The nanobody studied here covered a largely helical surface near the C-terminal end of its target, a putative acetyltransferase. Small hydrophobic side chains lay at one end of this patch, and a proline sat among polar and charged residues toward the other. Every structure and every effect on binding described below came from a prediction model, so these are plausible estimates and not measurements.

Target sequence: MEVIHDKVNNRFVINIDGLDSFVEYSLNEKEMNLYHTYTPPQLRGKGLAEKVVLSAIEYAKENSLKVIPSCSYVAVFMQRHPEYSELLK

Starting nanobody: EVQLVESGGGLVQAGGFLRLSCELRGSVSSTDALAWFRQAPGKEREFVAGMGDKTHLKEFVKGRFTISRDNAKSTVYLQMSSLKPEDTAIYFCARLALELISGSLHLREYWGRGTQVTVSS

Predicted structure:
């Protein structure tokens, strides 16, 4: 399962059998706002949301971006992984 | 209303040890994530150790620092050993809490004022 960074639609996505699990972002200067996460019911329970969010976090780290955890899933993720809290705005 | 009060910093010789304490005052959930950060002069604040889903340690402190918490005392500790001059910094305690606002979870960061650690050669 490979996470694709879809820069046209501003999201990190995994596609399985035509279904997308993703996290969407908006980008403003040095801030990446992760505002919406979605996993289709058919794909839930496979850790896909975690994978796409982690990819977004690693991209932010590599590009010196701060992260705004606007959706609940990302807020929970950042609390569970305080090693990434240096990226919080 | 929630306050983080660090203590235990000071001047110590290289190879020495210190135990930093962070007292959590106010209503604090046992599920809150707790972490230590440090900031050396002229550098950005960096993560040192934290307790989230598990204990997380930065590579540069593995084997030398240990993080622990005492829920009865509402205190989090950073046990530091084999200290090096490079460890000289202001050490900050941080609390990462989730707040439910209008059906959504929001992450909040609470920071202490810091405690100075100075390691002489």
């Amino acid at each position: 399962m490979e996470v694709i960074h879809d820069k046209v639609n501003n999201r990190f996505v995994i596609n399985i059998d035509g279904l997308d699990s993703f996290v969407e972002y908006s980008l403003n200067e040095k801030e990446m706002n992760l505002y919406h996460t979605y996993t289709p019911p058919q794909l839930r329970g496979k850790g896909l949301a975690e994978k796409v969010v982690l990819s977004a976090i690693e991209y932010a780290k590599e590009n010196s971006l701060k992260v705004i955890p606007s959706c609940s899933y990302v807020a929970v993720f950042m609390q569970r992984h305080p090693e990434y809290s240096e990226l919080l705005k | 209303e929630v306050q983080l009060v660090e203590s235990g910093g000071g001047l110590v010789q290289a190879g020495g040890f210190l135990r930093l304490s962070c007292e959590l005052r106010g209503s604090v959930s046992s599920t809150d994530a707790l972490a230590w950060f440090r900031q050396a002069p002229g550098k950005e604040r960096e993560f040192v150790a934290g307790m989230g889903d598990k204990t997380h340690l930065k590579e540069f402190v593995k084997g030398r620092f240990t993080i622990s918490r005492d829920n009865a005392k509402s205190t989090v500790y950073l046990q530091m050993s084999s200290l090096k001059p490079e460890d000289t910094a202001i050490y900050f305690c941080a609390r990462l809490a989730l707040e439910l606002i209008s059906g959504s979870l929001h992450l909040r960061e609470y920071w202490g004022r810091g405690t100075q650690v100075t390691v002489s050669s």

Residues are numbered sequentially along each chain, without an antibody numbering scheme. At the start, the binder's CDR3 lay across target residues S72, A75, V76, Q79 and L88, while CDR2 and framework residue F47 covered the target's R80, P82, E83 and E86. Each round mutated the parent, meaning the best design so far, and was judged against it.

Round 1 tested G52V in CDR2, which ranked level with the parent and was not kept. The glycine had only grazed the target, whereas valine rested against target residues R80 and P82. Binder T31 gained a backbone hydrogen bond to the target's Q79, but binder D53 lost its hold on R80, and binder H56 its bond to E83. Gains and losses apparently cancelled.

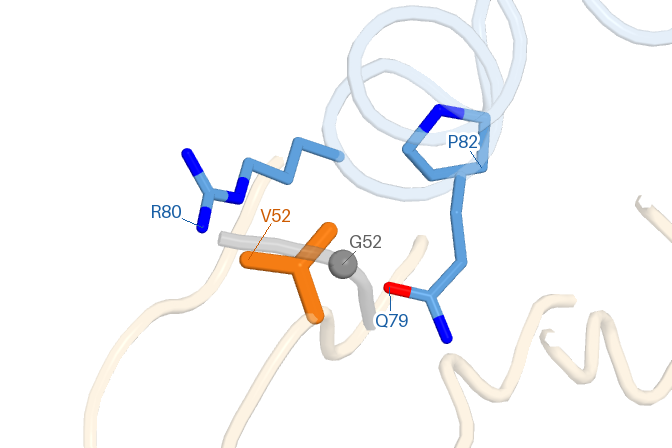
G52V beside target Q79, R80 and P82, with the old side chain gray, the new one orange and target residues blue. Dashes in these pictures mark polar contacts in a single prediction; only those that persist from model to model count as bonds in the text.

In round 2, H56Y+L57Y in CDR2 ranked higher and became the parent. The histidine had touched the target's P82 and E83 and hydrogen-bonded to E83. Tyrosine still covered both, but extended to target H81 and bonded there instead. Position 57 made no lasting contact before or after, so the larger ring at 56 was the likelier cause, although neither mutation was tested alone.

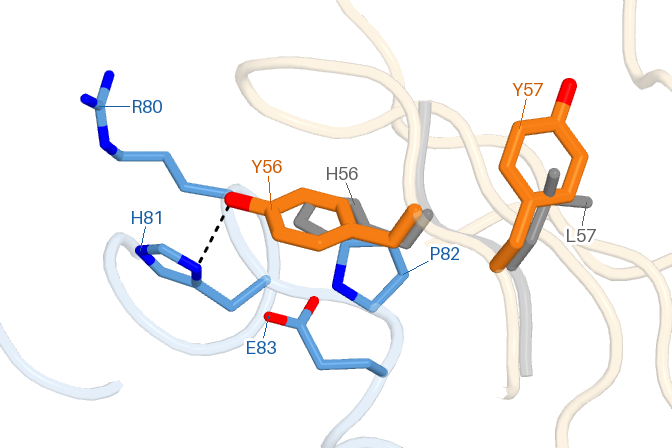
H56Y+L57Y with target R80, H81, P82 and E83.

Round 3 combined T31Q+G52V and ranked lower. Glutamine in CDR1 bonded to the target's Q79 through the backbone, as threonine had in round 1. Valine again met target R80 and P82 while binder D53 lost R80, and this time the bond from binder Y56 to target H81 also disappeared. Either mutation could have been responsible.

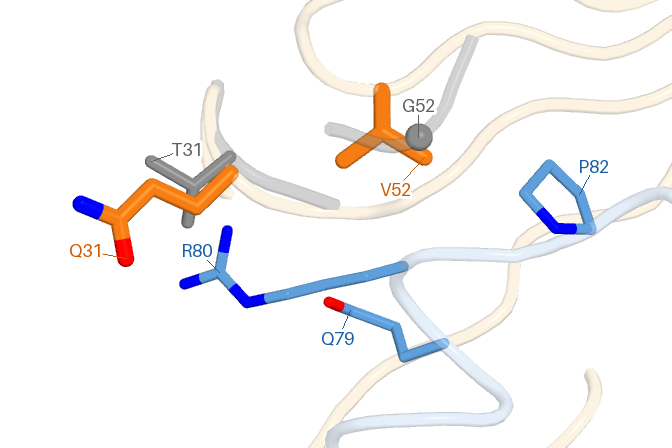
T31Q+G52V with target Q79, R80 and P82.

L96Y+L98F, in round 4, ranked far lower. In CDR3, L96 had touched the target's P82 and made a backbone hydrogen bond to Q79, while L98 lay over target A75, V76 and Q79. With both enlarged, the model could not place the binder reliably. The paired rings may have been too bulky to lie against the helix.

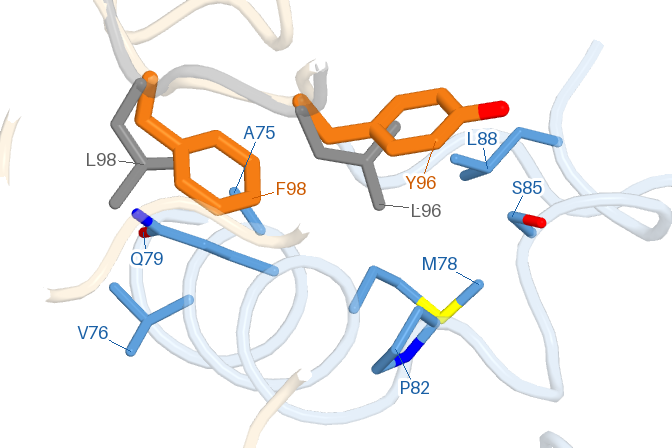
L96Y+L98F with target A75, V76, M78, Q79, P82, S85 and L88.

Round 5 introduced G50P+M51I into CDR2 and fell far down the ranking. Both original residues had brushed the target's P82, and neither replacement stayed in contact. The binder shifted, separating its F47 from target E86 and its D53 from target R80. Proline may have distorted the backbone, though its effect was not isolated.

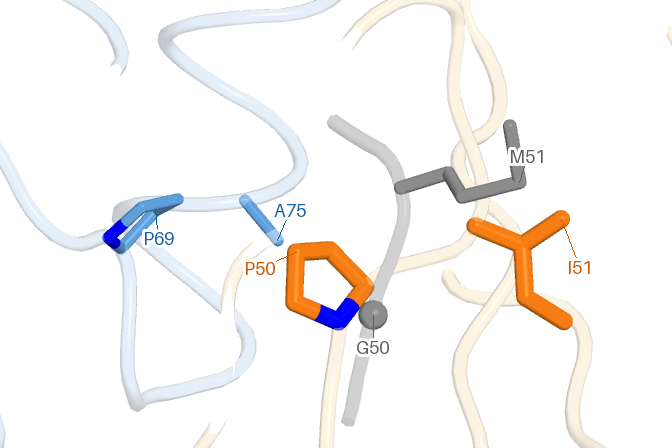
G50P+M51I near target P69 and A75, with the old binder laid onto the new pose.

In round 6, L107F in CDR3 ranked far below the parent. The leucine had nestled among target residues P69, A75, M78, Q79 and L88, and with phenylalanine no dependable binding arrangement emerged. This mostly hydrophobic site seemed to accommodate a branched aliphatic side chain but not a larger, flat ring.

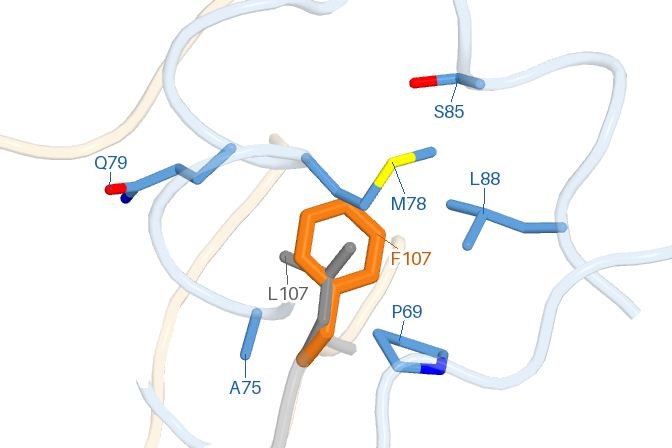
L107F with target P69, A75, M78, Q79, S85 and L88.

Round 7 reversed a CDR3 charge with E109R, which ranked higher and was carried forward. Glutamate had simply leaned on the target's L88, whereas arginine hydrogen-bonded to the backbone of target S85. Arginine can donate hydrogen bonds to the carbonyls exposed at the end of a helix, which glutamate cannot, and this probably explained the gain.

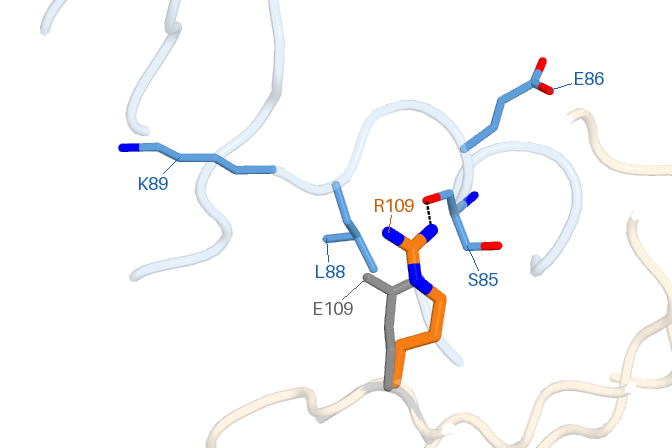
E109R with target S85, E86, L88 and K89.

G52S+S102G left the ranking essentially unchanged in round 8, so the parent stayed. Serine 52 touched the target's R80 and bonded to its backbone, while binder D53 let go of that residue. Binder Y56 moved its hydrogen bond from target H81 to the R80 backbone. Position 102, in CDR3, did not engage the target in either form.

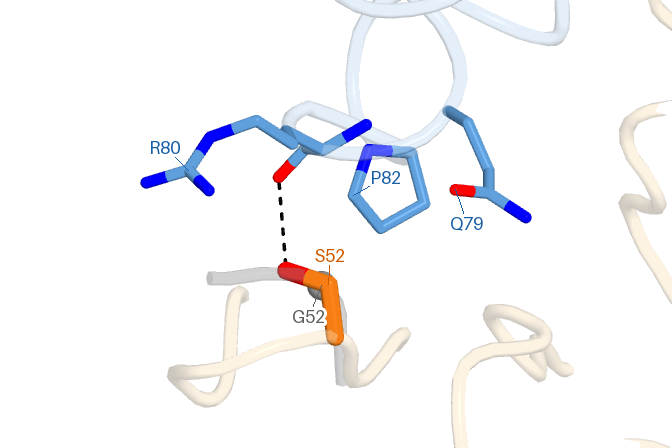
G52S with target Q79, R80 and P82.

Round 9 tried G52S alone, and it too tied with the parent and was set aside. Serine again bonded to the backbone of target R80, while binder D53 gave up its backbone bond and salt bridge to the same residue. A new hydrogen bond evidently need not help when it displaces existing interactions.

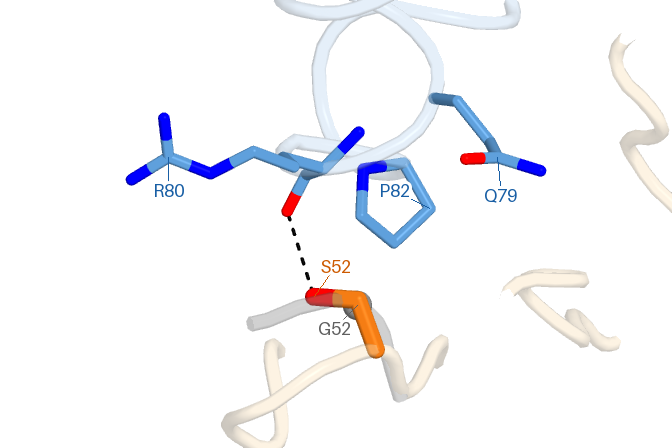
G52S on its own, with target Q79, R80 and P82.

In round 10, K58Y in CDR2 ranked lower. Lysine had formed a salt bridge with the target's E86, and the uncharged tyrosine found no lasting contact to replace it. The charge pair therefore appeared to contribute to predicted binding.

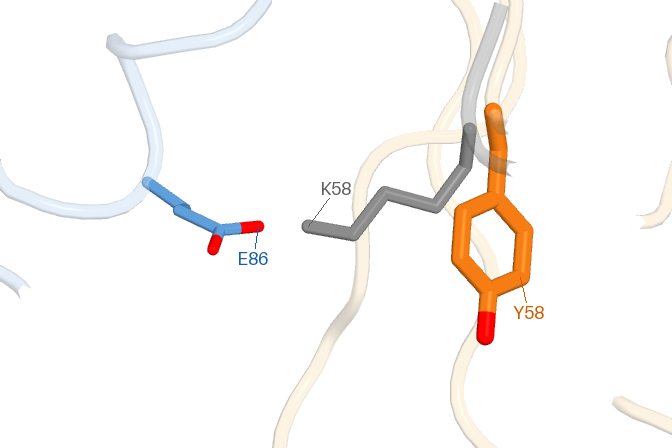
K58Y with target E86.

Round 11 paired G52I+A97L and ranked far lower. Isoleucine pressed against the target's R80, but binder D53 lost that residue and binder Y56 lost its bond to target H81. Position 97 in CDR3 only skimmed target Q79, before and after. Similar losses had accompanied milder outcomes, so the contacts did not explain the size of the drop.

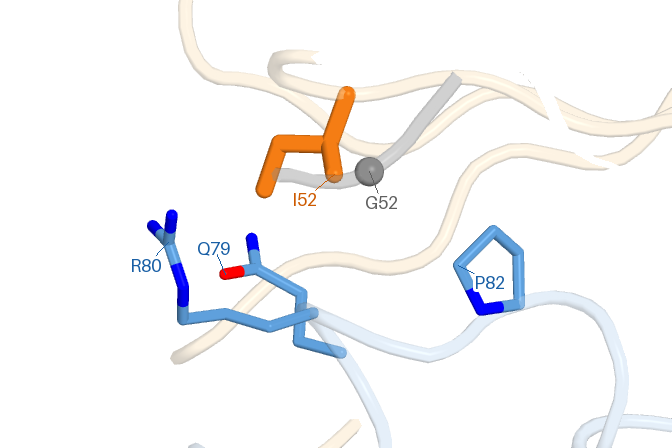
G52I with target Q79, R80 and P82.

L34Y+G52S ranked higher in round 12 and became the parent. As in round 8, serine replaced binder D53 at target R80, and binder Y56 bonded to the R80 backbone. In CDR1, L34 had not engaged the target, and tyrosine only brushed its P82. Since G52S alone had been neutral, the gain pointed to Y34, by itself or together with serine. So faint a contact suggested an indirect effect, perhaps on loop support.

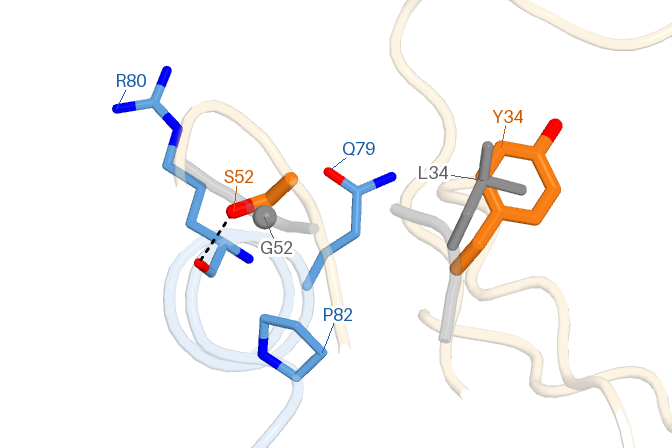
L34Y+G52S with target Q79, R80 and P82.

Round 13 made S52I+L96I, and the design ranked far lower. Isoleucine 52 touched target Q79 and R80 but lacked serine's hydrogen bond. Isoleucine 96 kept the backbone bond to target Q79 yet no longer reached P82, and binder L105 lost its bond to target S72. A restored salt bridge between binder D53 and target R80 did not compensate. The two mutations' effects could not be separated.

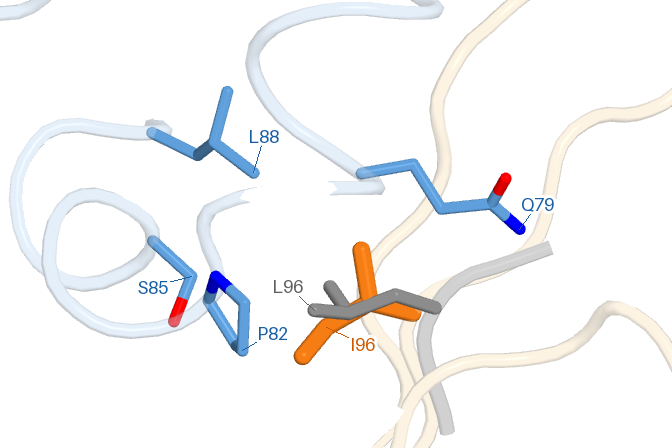
L96I with target Q79, P82, S85 and L88.

In round 14, R109W ranked far below the parent. By now the arginine was hydrogen-bonding to the backbone of target S85, L88 and K89. Tryptophan lay against S85 and L88 without those bonds, and binder L96 slipped off target P82 and S85. Bulk seemed a poor substitute for arginine's hydrogen-bond donors.

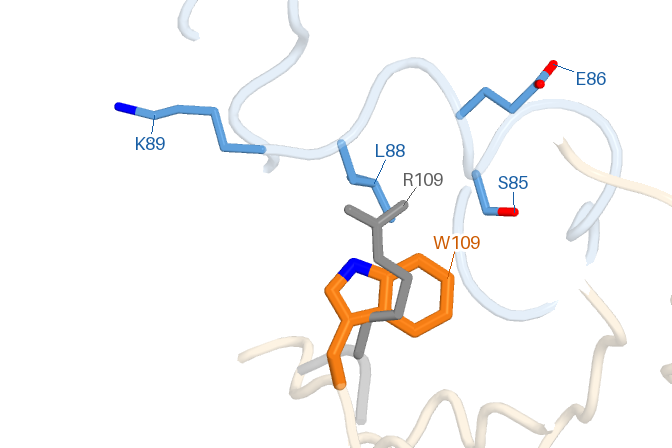
R109W with target S85, E86, L88 and K89.

G50I, in round 15, also ranked far lower. Isoleucine made fuller contact with the target's P82 than glycine had, but binder residues A33, F37 and F47 lost target Q79, S85 and P82, respectively. The added side chain probably propped the surfaces apart, consistent with round 5, which also removed this glycine.

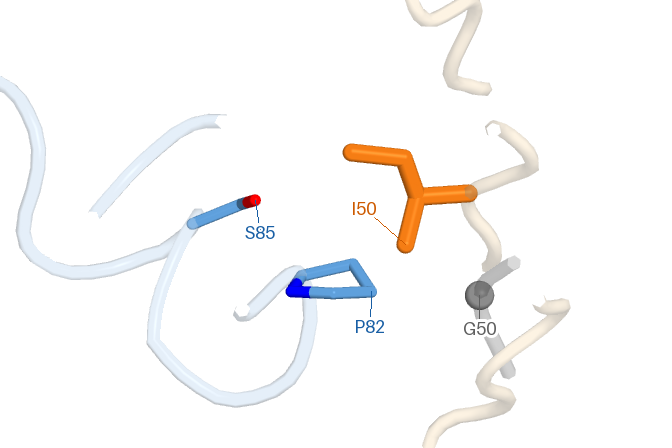
G50I with target P82 and S85.

Round 16 tested Y56K+L98G, which ranked lower. Lysine formed a salt bridge with the target's E83 but gave up tyrosine's contact with P82 and its bond to the R80 backbone. Glycine vacated target A75, V76 and Q79, and binder L105 moved onto them, perhaps cushioning the loss. Binder F37 and F47 also lost contacts, so the cost could not be assigned to one site.

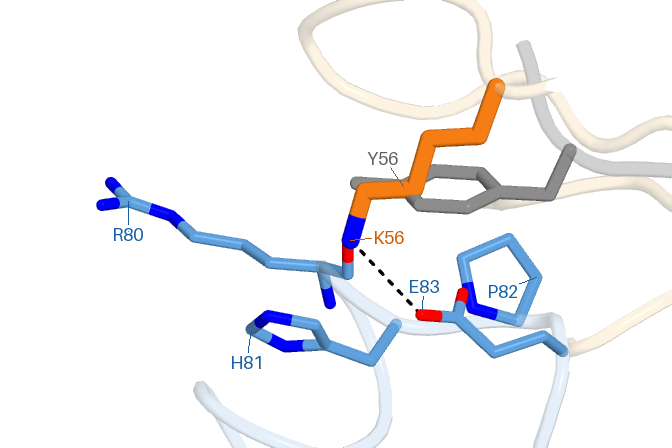
Y56K with target R80, H81, P82 and E83.

In round 17, Y34F+L105I ranked about even with the parent and was not adopted. Phenylalanine brushed the target's P82 as tyrosine had, while isoleucine in CDR3 kept leucine's contact with target S72 but not its backbone hydrogen bond. Neither that bond nor the tyrosine hydroxyl appeared essential.

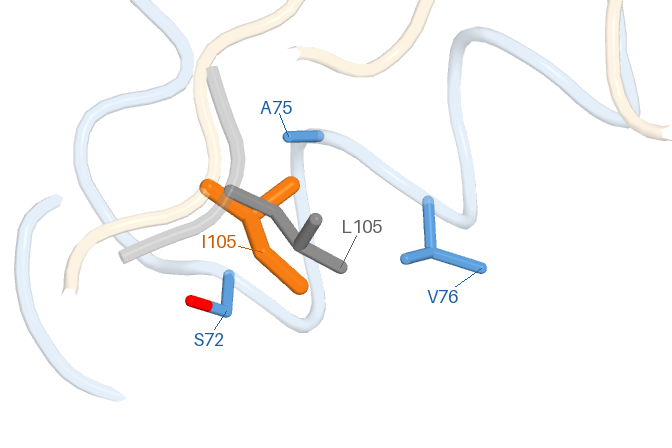
L105I with target S72, A75 and V76.

Round 18 brought A97Q+L98F and a lower rank. Glutamine lost alanine's faint contact with target Q79, while phenylalanine covered target A75, V76 and Q79 as leucine had. Elsewhere, binder F37 left target S85, binder F47 left target E86, and binder R109 came near the like charge of target K66. The ring could evidently be accommodated, but the pair seemed to unsettle the rest of the interface.

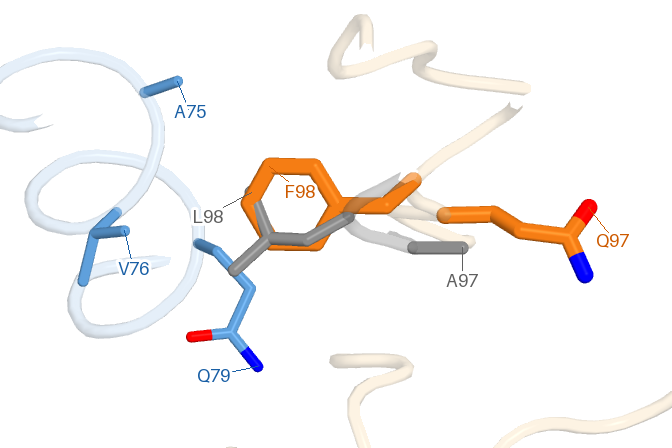
A97Q+L98F with target A75, V76 and Q79.

The best design overall was the round 12 parent, carrying L34Y+G52S+H56Y+L57Y+E109R. It ranked far higher than the starting nanobody, and its interface was predicted with confidence.

Final nanobody: EVQLVESGGGLVQAGGFLRLSCELRGSVSSTDAYAWFRQAPGKEREFVAGMSDKTYYKEFVKGRFTISRDNAKSTVYLQMSSLKPEDTAIYFCARLALELISGSLHLRRYWGRGTQVTVSS

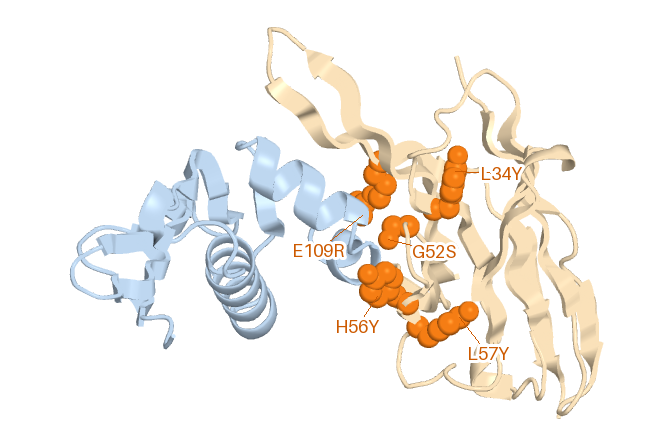
The final complex, with the target pale blue, the binder pale orange and side chains that differ from the start as orange spheres.

Against this target, the predictions favored leucines at binder positions 96, 98 and 107, covering the target's A75, V76, M78, Q79, P82 and L88. The evidence was clearest at 107, since the others were only changed in pairs. They also favored arginine at 109 for the target backbone at S85, L88 and K89, and lysine at 58 opposite target E86. The best design placed tyrosine at 56 over target P82 and E83, with framework F37 and F47 completing the surface around target S85 and E86. An aromatic residue at 34 seemed helpful alongside serine at 52, which bonded to the backbone of target R80.

The predictions argued against replacing glycine 50 and against aromatic rings at 58, 107 and 109. Designs with isoleucine at 52, a larger residue at 97 or phenylalanine at 98 also ranked lower, though always with a second mutation present. In general, an added contact was not favored when it came at the expense of the surrounding fit.